# Substitutions in an antibody Fv directed at a bacterial DUF2283 domain-containing protein

The starting design was an antibody Fv that met its target, a bacterial DUF2283 domain-containing protein, mainly through the heavy chain (HC), with a small contribution from the light chain (LC). Nothing was synthesized or assayed; all structures and binding effects were computed.

Target: MQITYDREVDALYIRFLKATVTTREVAEGIAVDYAADGRVAGIEILDANKRLKDLEVLRHVVFEETGPDTSTPT

Starting design: VH: EVQLVESGGGVVQPGGSLRLSCVASGFFFKYHNMNWVRQAPGKGLEWVAFVMIKGVKKYYAESVRGRFTISRDDSKNTVFLQMDSLRPEDTAIYYCAKDQPGAAVRGRGFRLDHWGQGTLVTVSS VL: QSALTQPASVSGSPGQSITISCTGTSSDVGNYDYVSWYRQHPGEAPKAIIFDASVRLSGISNRFSGSKFGNTASLTISGLQAEDEADYYCAADSSSNTLLFGGGTKVTVL

Modelled complex:
Amino acid sequence: MQITYDREVDALYIRFLKATVTTREVAEGIAVDYAADGRVAGIEILDANKRLKDLEVLRHVVFEETGPDTSTPT
Amino acid sequence: EVQLVESGGGVVQPGGSLRLSCVASGFFFKYHNMNWVRQAPGKGLEWVAFVMIKGVKKYYAESVRGRFTISRDDSKNTVFLQMDSLRPEDTAIYYCAKDQPGAAVRGRGFRLDHWGQGTLVTVSS
Amino acid sequence: QSALTQPASVSGSPGQSITISCTGTSSDVGNYDYVSWYRQHPGEAPKAIIFDASVRLSGISNRFSGSKFGNTASLTISGLQAEDEADYYCAADSSSNTLLFGGGTKVTVL
């Protein structure tokens, strides 16, 4: 996963896979980039300071796998 | 379907001006950098100009710097090329080309995935 | 004069493989993998076939493959067919935020 922020245009790009894409706006200033097979290849956020309010969040990424533990004995 | 339709070409004398327009449809225009590429009769492709999303950055080929101005209007899905001080060597078909999003945010990684059919500019006396 | 060097023409027989070279410098082709290839049939607009040196666009036949080594990118067309007869252009980013095209290669299917 690659996160790119351009300070001059205030645009954020999150790329999950390298592919040619079709871009679809899902909300004002927020778009999803789809690969040909329908997988999500990226997310674009325009006016990121306005929409995220605090870009410092990009410096503190936590991945946490949550959900029920399926190893419970019978 | 992505479509790019150029217009505004024509015949003009050296030193004259023309304004080209490119109307886009079939995609979310404001997320894409846009380009002009030209092709002189019987010649190869020459990149002319680039405009970034929001219009904040513009880059030009050295051959047109100071004479041509690229711009965009996101409310009309339109890219423009203002061509001033035209010369005979500017005679070409001018193509509008759409970029892929993301990697081209700073104008890096030109990926011209869709092209219009072009508009002819002829500069002759 | 083009900034990138391509052979003026390449020919092959149906079913054969051909390769088109695109040679630049360390400040363009050699700098990044930002090399793209475009095909132009007579009287038509260019059509993109490969981005990022080797990534085919959606709908482009797997007979087209791209590679890059040093300052030279290559486009290979395998199983050559009559519709492959066209002009082919490489393009690469420059260090000055401009796009450089090769001079084009005319592919002839014999």

Numbering is sequential along each chain, and binder residues are marked HC or LC. In CDR-H1, HC Phe28, Lys30 and Tyr31 gathered around target Glu25. CDR-H2 covered the target loop bearing Glu8 and Val9, while CDR-H3 and the LC met the target around Thr20.

## HC Gly107→Asp and LC Val55→Leu

Neither original residue touched the target consistently. The predicted verdict on the pair was beneficial, and this candidate replaced the starting design as the reference.

HC Asp107 formed a salt bridge with target Arg15, and the longer LC Leu55 reached target Ala19 and Thr20. Either contact could explain the gain.

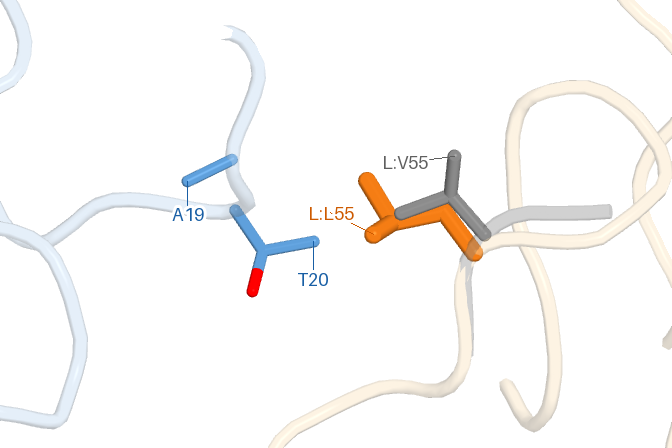
LC Val55→Leu beside target Ala19 and Thr20, with the old side chain gray, the new one orange and target residues blue. In every panel, a dashed line is a polar contact in that particular model; the text counts only contacts that most of the models share.

## HC Lys30→Arg and HC Asp107→Pro

HC Lys30 paired with target Glu25 and lay against target Leu46; HC Asp107 paired with target Arg15. The substitutions seemed inconsequential for modelled binding, and the reference stood.

HC Arg30 kept both contacts but approached the like-charged target Arg51. HC Pro107 gave up the bridge to target Arg15, suggesting that it mattered little, unless the other substitution compensated.

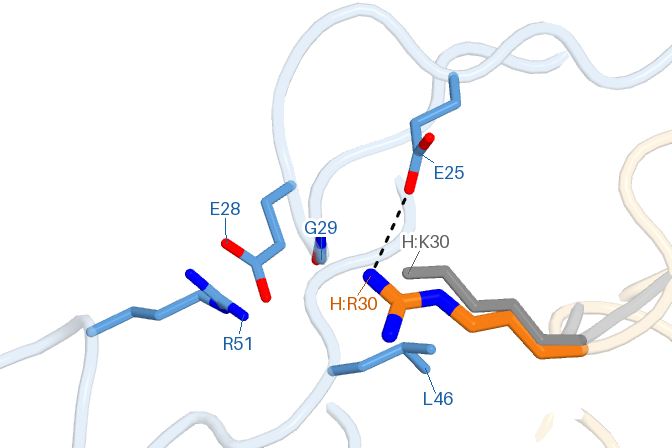
HC Lys30→Arg with target Glu25, Leu46 and Arg51.

## HC Met52→Asp and HC Lys57→Arg

HC Met52 rested on target Val9, and HC Lys57 bridged to target Asp6 and Glu8. With both substitutions in place, predicted affinity was higher, and the candidate became the reference.

HC Asp52 still touched target Val9. HC Arg57 bridged only to target Asp6 while lying against target Glu8, and HC Lys54 lost its hydrogen bond to the target Val9 backbone. These contacts did not explain the gain.

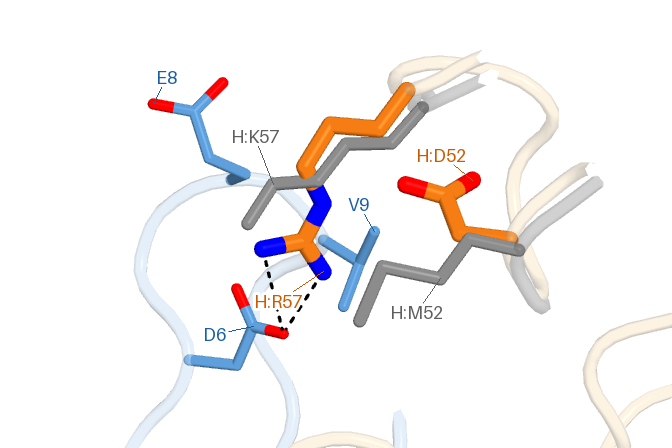
HC Lys57→Arg and Met52→Asp with target Asp6, Glu8 and Val9.

## HC Phe28→Trp and LC Asp52→Tyr

HC Phe28 lay across target Arg24 and Glu25, while LC Asp52 grazed target Lys18. According to the prediction, the candidate held the target far less well, and it was discarded.

HC Trp28 left target Arg24 and lay on target Glu25, Ala27 and Glu28. LC Tyr52 met target Thr20, which LC Leu55 no longer touched. Added bulk at either site may have shifted the fit.

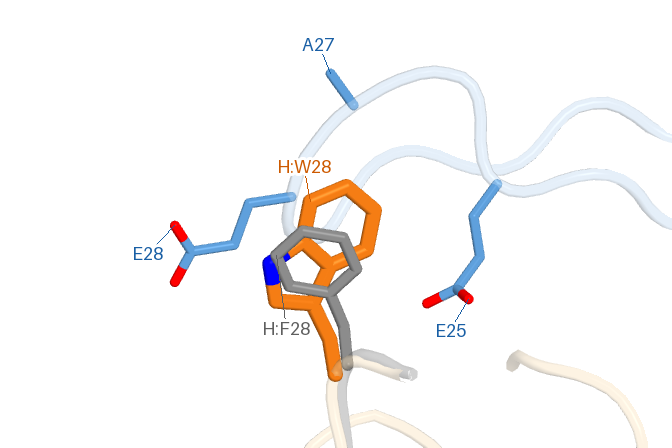
HC Phe28→Trp with target Glu25, Ala27 and Glu28, the old binder overlaid on the new pose.

## HC Lys30→Trp and LC Leu57→Ser

HC Lys30 engaged target Glu25 and Leu46, and LC Leu57 covered target Thr20. The computed effect was strongly detrimental, so the reference was kept.

The candidate could not be placed reliably on the target. Losing a salt bridge and a hydrophobic contact was a plausible cause.

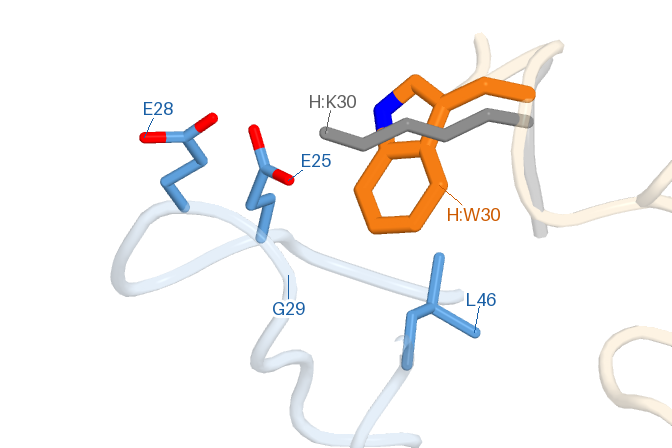
HC Lys30→Trp overlaid on the earlier pose, with target Glu25, Glu28, Gly29 and Leu46.

## HC Gln100→Tyr and HC Arg108→Ser

HC Gln100 touched target Thr20 and hydrogen-bonded to the target Val21 backbone; HC Arg108 had no stable partner. In the reference, the pair appeared unfavorable to predicted binding and was dropped.

HC Tyr100 hydrogen-bonded to the target backbone from Ala19 to Val21, HC Ser108 stayed unengaged, and LC Phe51 lost target Thr20. The contacts offered no clear explanation.

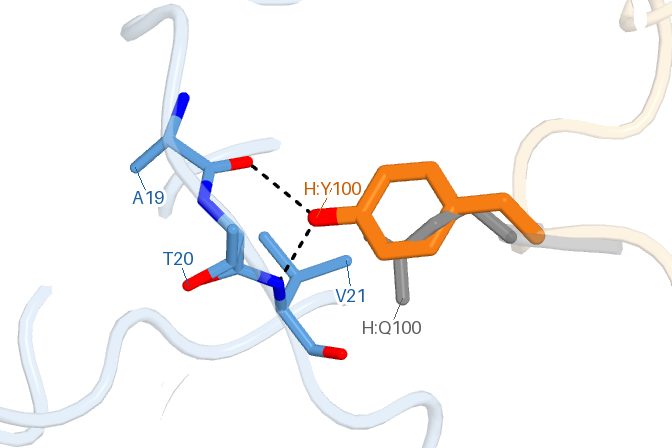
HC Gln100→Tyr with target Ala19, Thr20 and Val21.

## HC Lys30→Leu and HC Asp52→Tyr

HC Lys30 bridged to target Glu25 and touched target Leu46; HC Asp52 touched target Val9. Once both were replaced, expected affinity was lower, and the reference remained.

HC Leu30 retained only target Leu46. HC Tyr52 added a hydrogen bond to target Asp6, and contacts shifted elsewhere. The missing salt bridge may have outweighed the additions.

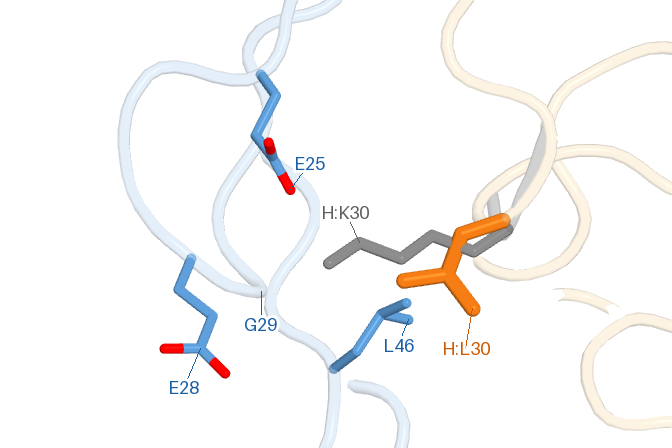
HC Lys30→Leu with target Glu25, Glu28, Gly29 and Leu46.

## HC Phe28→Met and HC Ile53→Pro

HC Phe28 contacted target Arg24 and Glu25, and HC Ile53 contacted target Val9. The binder was predicted to be much worse at holding the target, and neither substitution was kept.

HC Met28 lay on target Thr23 and Glu25, HC Pro53 disengaged, and HC Gln100 lost target Thr20 and Val21. Removing the aromatic ring or constraining CDR-H2 with proline might have unsettled the wider interface.

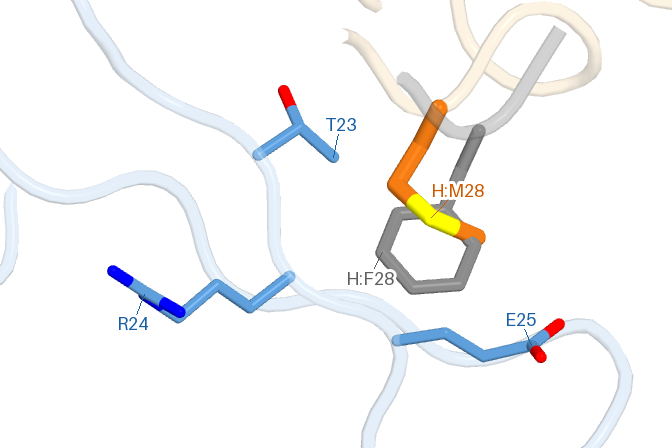
HC Phe28→Met with target Thr23, Arg24 and Glu25.

## HC Tyr31→Arg and HC Asp52→Tyr

HC Tyr31 nestled among target Thr23, Glu25, Gly29, Ala31, Glu44 and Leu46, hydrogen-bonding to target Glu25 and the backbone of target Gly29 and Ile30. HC Asp52 touched target Val9. The predicted verdict was severely detrimental, and the reference stood.

No dependable binding arrangement emerged. Because HC Tyr52 had previously been compatible with a bound pose, losing HC Tyr31 was the likelier cause.

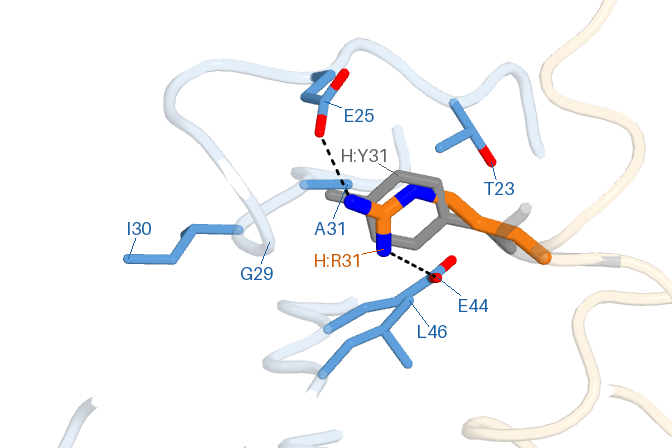
HC Tyr31→Arg with target Thr23, Glu25, Gly29, Ile30, Ala31, Glu44 and Leu46.

## HC Lys30→Ser and HC Arg57→Lys

HC Lys30 engaged target Glu25 and Leu46, and HC Arg57 engaged target Asp6 and Glu8. The pair seemed highly unfavorable to modelled binding and was set aside.

HC Lys57 preserved the arginine's contacts, whereas HC Ser30 lost the salt bridge and only brushed target Leu46. HC Val56 also left target Val9. Shortening HC Lys30 probably contributed, although the reversion may also have undone an earlier gain.

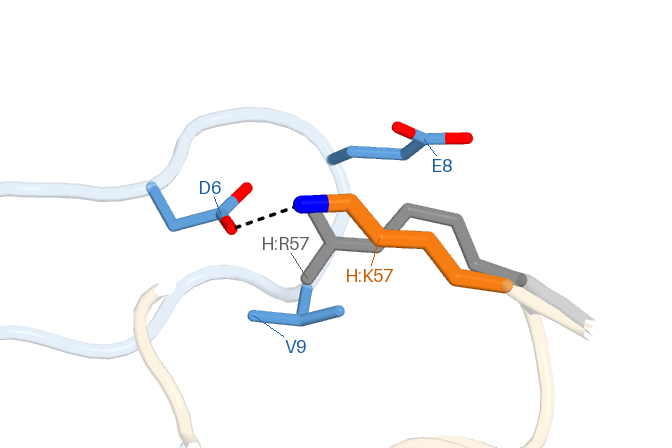
HC Arg57→Lys with target Asp6, Glu8 and Val9.

## HC Pro101→His and LC Leu55→Met

HC Pro101 sat on target Val21, and LC Leu55 on target Ala19 and Thr20. With both substituted, computed affinity was essentially unchanged, as was the reference.

HC His101 skimmed target Val21 and Asp33, and LC Met55 additionally reached target Lys18. Gains and losses nearby may have cancelled.

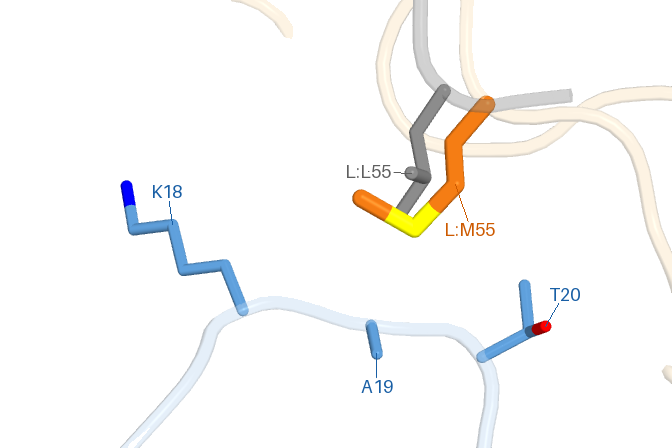
LC Leu55→Met with target Lys18, Ala19 and Thr20.

## HC Arg57→His and HC Pro101→Leu

HC Arg57 bridged to target Asp6 and touched target Glu8; HC Pro101 touched target Val21. By prediction, the candidate held the target about as well as the reference, which was retained.

HC His57 exchanged the salt bridge for a hydrogen bond to target Glu8, and HC Leu101 scarcely reached target Val21. New CDR-H3 contacts, including HC Arg108 against target Tyr13, perhaps offset the losses.

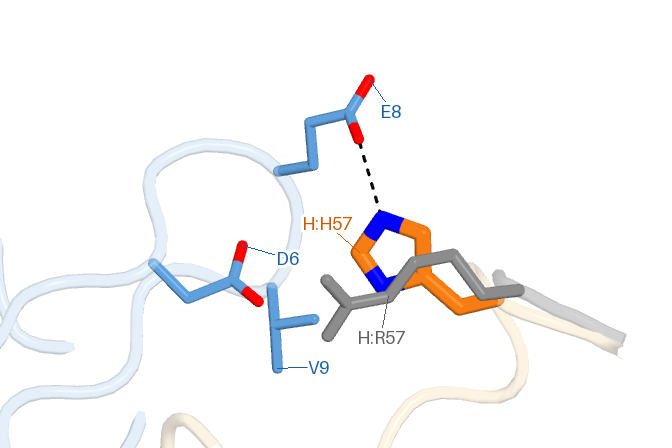
HC Arg57→His with target Asp6, Glu8 and Val9.

## HC Tyr31→Leu and HC Arg108→Lys

HC Tyr31 filled its hydrogen-bonded site beside target Glu25, while HC Arg108 lacked a steady contact. The modelled effect was strongly detrimental, and the candidate was discarded.

HC Leu31 still touched target Thr23, Glu44 and Leu46 but made no hydrogen bonds, and HC Lys30 lost its salt bridge. The tyrosine thus appeared to organize its neighbors. HC Lys108, against target Tyr13 and near the like-charged target Arg15, may have added a penalty.

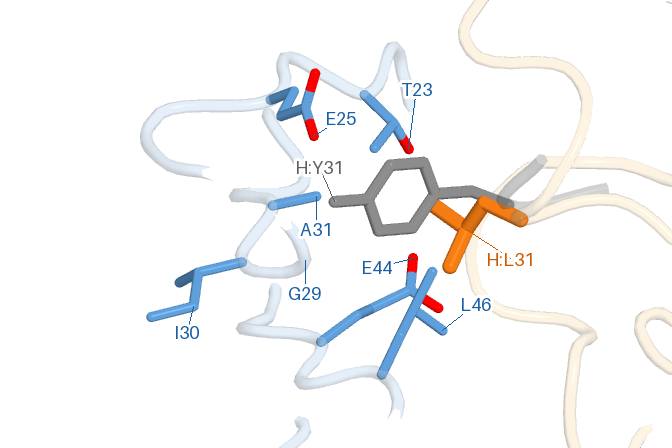
HC Tyr31→Leu with target Thr23, Glu25, Gly29, Ile30, Ala31, Glu44 and Leu46.

## HC Pro101→Tyr and HC Ala103→Lys

HC Pro101 rested on target Val21, and HC Ala103 grazed target Asp6 and Ala11. The pair seemed to matter little for predicted binding and was not carried forward.

HC Tyr101 added a hydrogen bond to the target Ala19 backbone, and HC Lys103 hydrogen-bonded to target Thr4 and touched target Tyr13. LC Phe51 and Leu55 lost target Thr20, possibly balancing these gains.

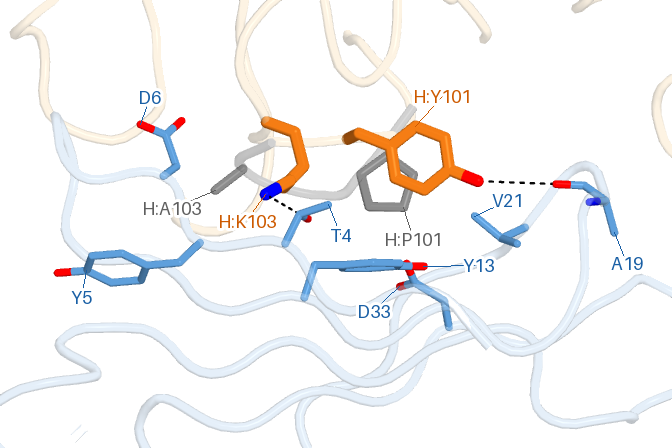
HC Pro101→Tyr and Ala103→Lys with target residues including Thr4, Tyr13, Ala19 and Val21.

## HC Val56→Asn and HC Ala104→Phe

HC Val56 touched target Val9, and HC Ala104 touched target Thr4. Once both substitutions were present, predicted affinity was higher, and the candidate became the reference.

HC Asn56 hydrogen-bonded to the target Glu8 backbone. HC Phe104 settled among target Arg15, Ala19, Val21, Asp33, Ala41 and Gly42, and the HC Ala103 backbone bonded to target Glu44. Covering this partly hydrophobic patch plausibly helped, although neither substitution was examined alone.

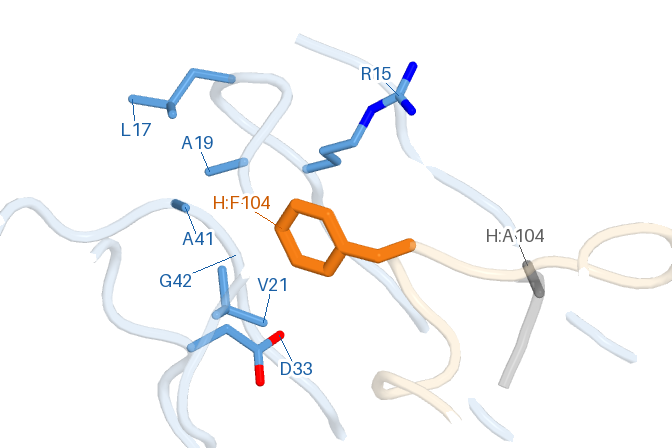
HC Ala104→Phe with target Arg15, Leu17, Ala19, Val21, Asp33, Ala41 and Gly42, the old binder overlaid on the new pose.

## The final design

This last candidate was the best overall, with predicted binding far better than at the start and a confidently modelled interface. It carried HC Met52→Asp, Val56→Asn, Lys57→Arg, Ala104→Phe and Gly107→Asp, together with LC Val55→Leu.

Final design: VH: EVQLVESGGGVVQPGGSLRLSCVASGFFFKYHNMNWVRQAPGKGLEWVAFVDIKGNRKYYAESVRGRFTISRDDSKNTVFLQMDSLRPEDTAIYYCAKDQPGAFVRDRGFRLDHWGQGTLVTVSS VL: QSALTQPASVSGSPGQSITISCTGTSSDVGNYDYVSWYRQHPGEAPKAIIFDASLRLSGISNRFSGSKFGNTASLTISGLQAEDEADYYCAADSSSNTLLFGGGTKVTVL

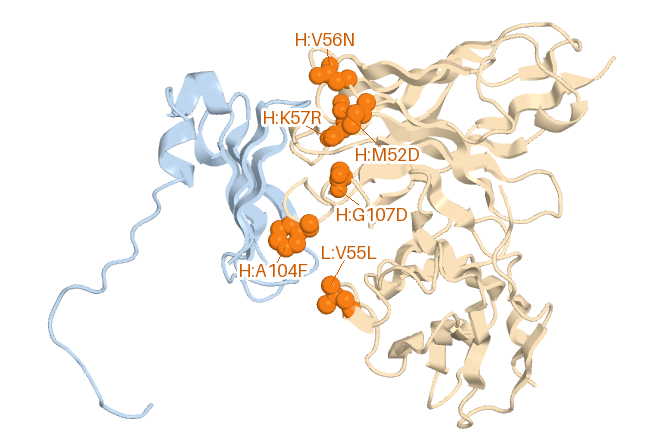
The final complex, with the target pale blue, the binder pale orange and side chains differing from the start as orange spheres.

## What the predictions favored

The predictions favored an intact CDR-H1 around target Glu25: phenylalanine at HC 28, a long positive side chain at HC 30, and tyrosine at HC 31 for both packing and hydrogen bonds. Every candidate departing from this pattern was predicted to bind less well, though each carried a second substitution.

Along target Asp6, Glu8 and Val9, the favored CDR-H2 combined HC Ile53 with polar HC Asp52, Asn56 and Arg57. In CDR-H3, the best design kept HC Gln100 against the target backbone and placed an aromatic ring at HC 104. Leucines at LC 55 and 57 covered target Ala19 and Thr20. HC 101 appeared tolerant, and the HC Asp107 salt bridge, absent from the final interface, seemed dispensable.

The predictions argued against replacing either of the HC 28 and 31 rings or removing the charge at HC 30 and, less certainly, against proline at HC 53 or tyrosine at HC 100.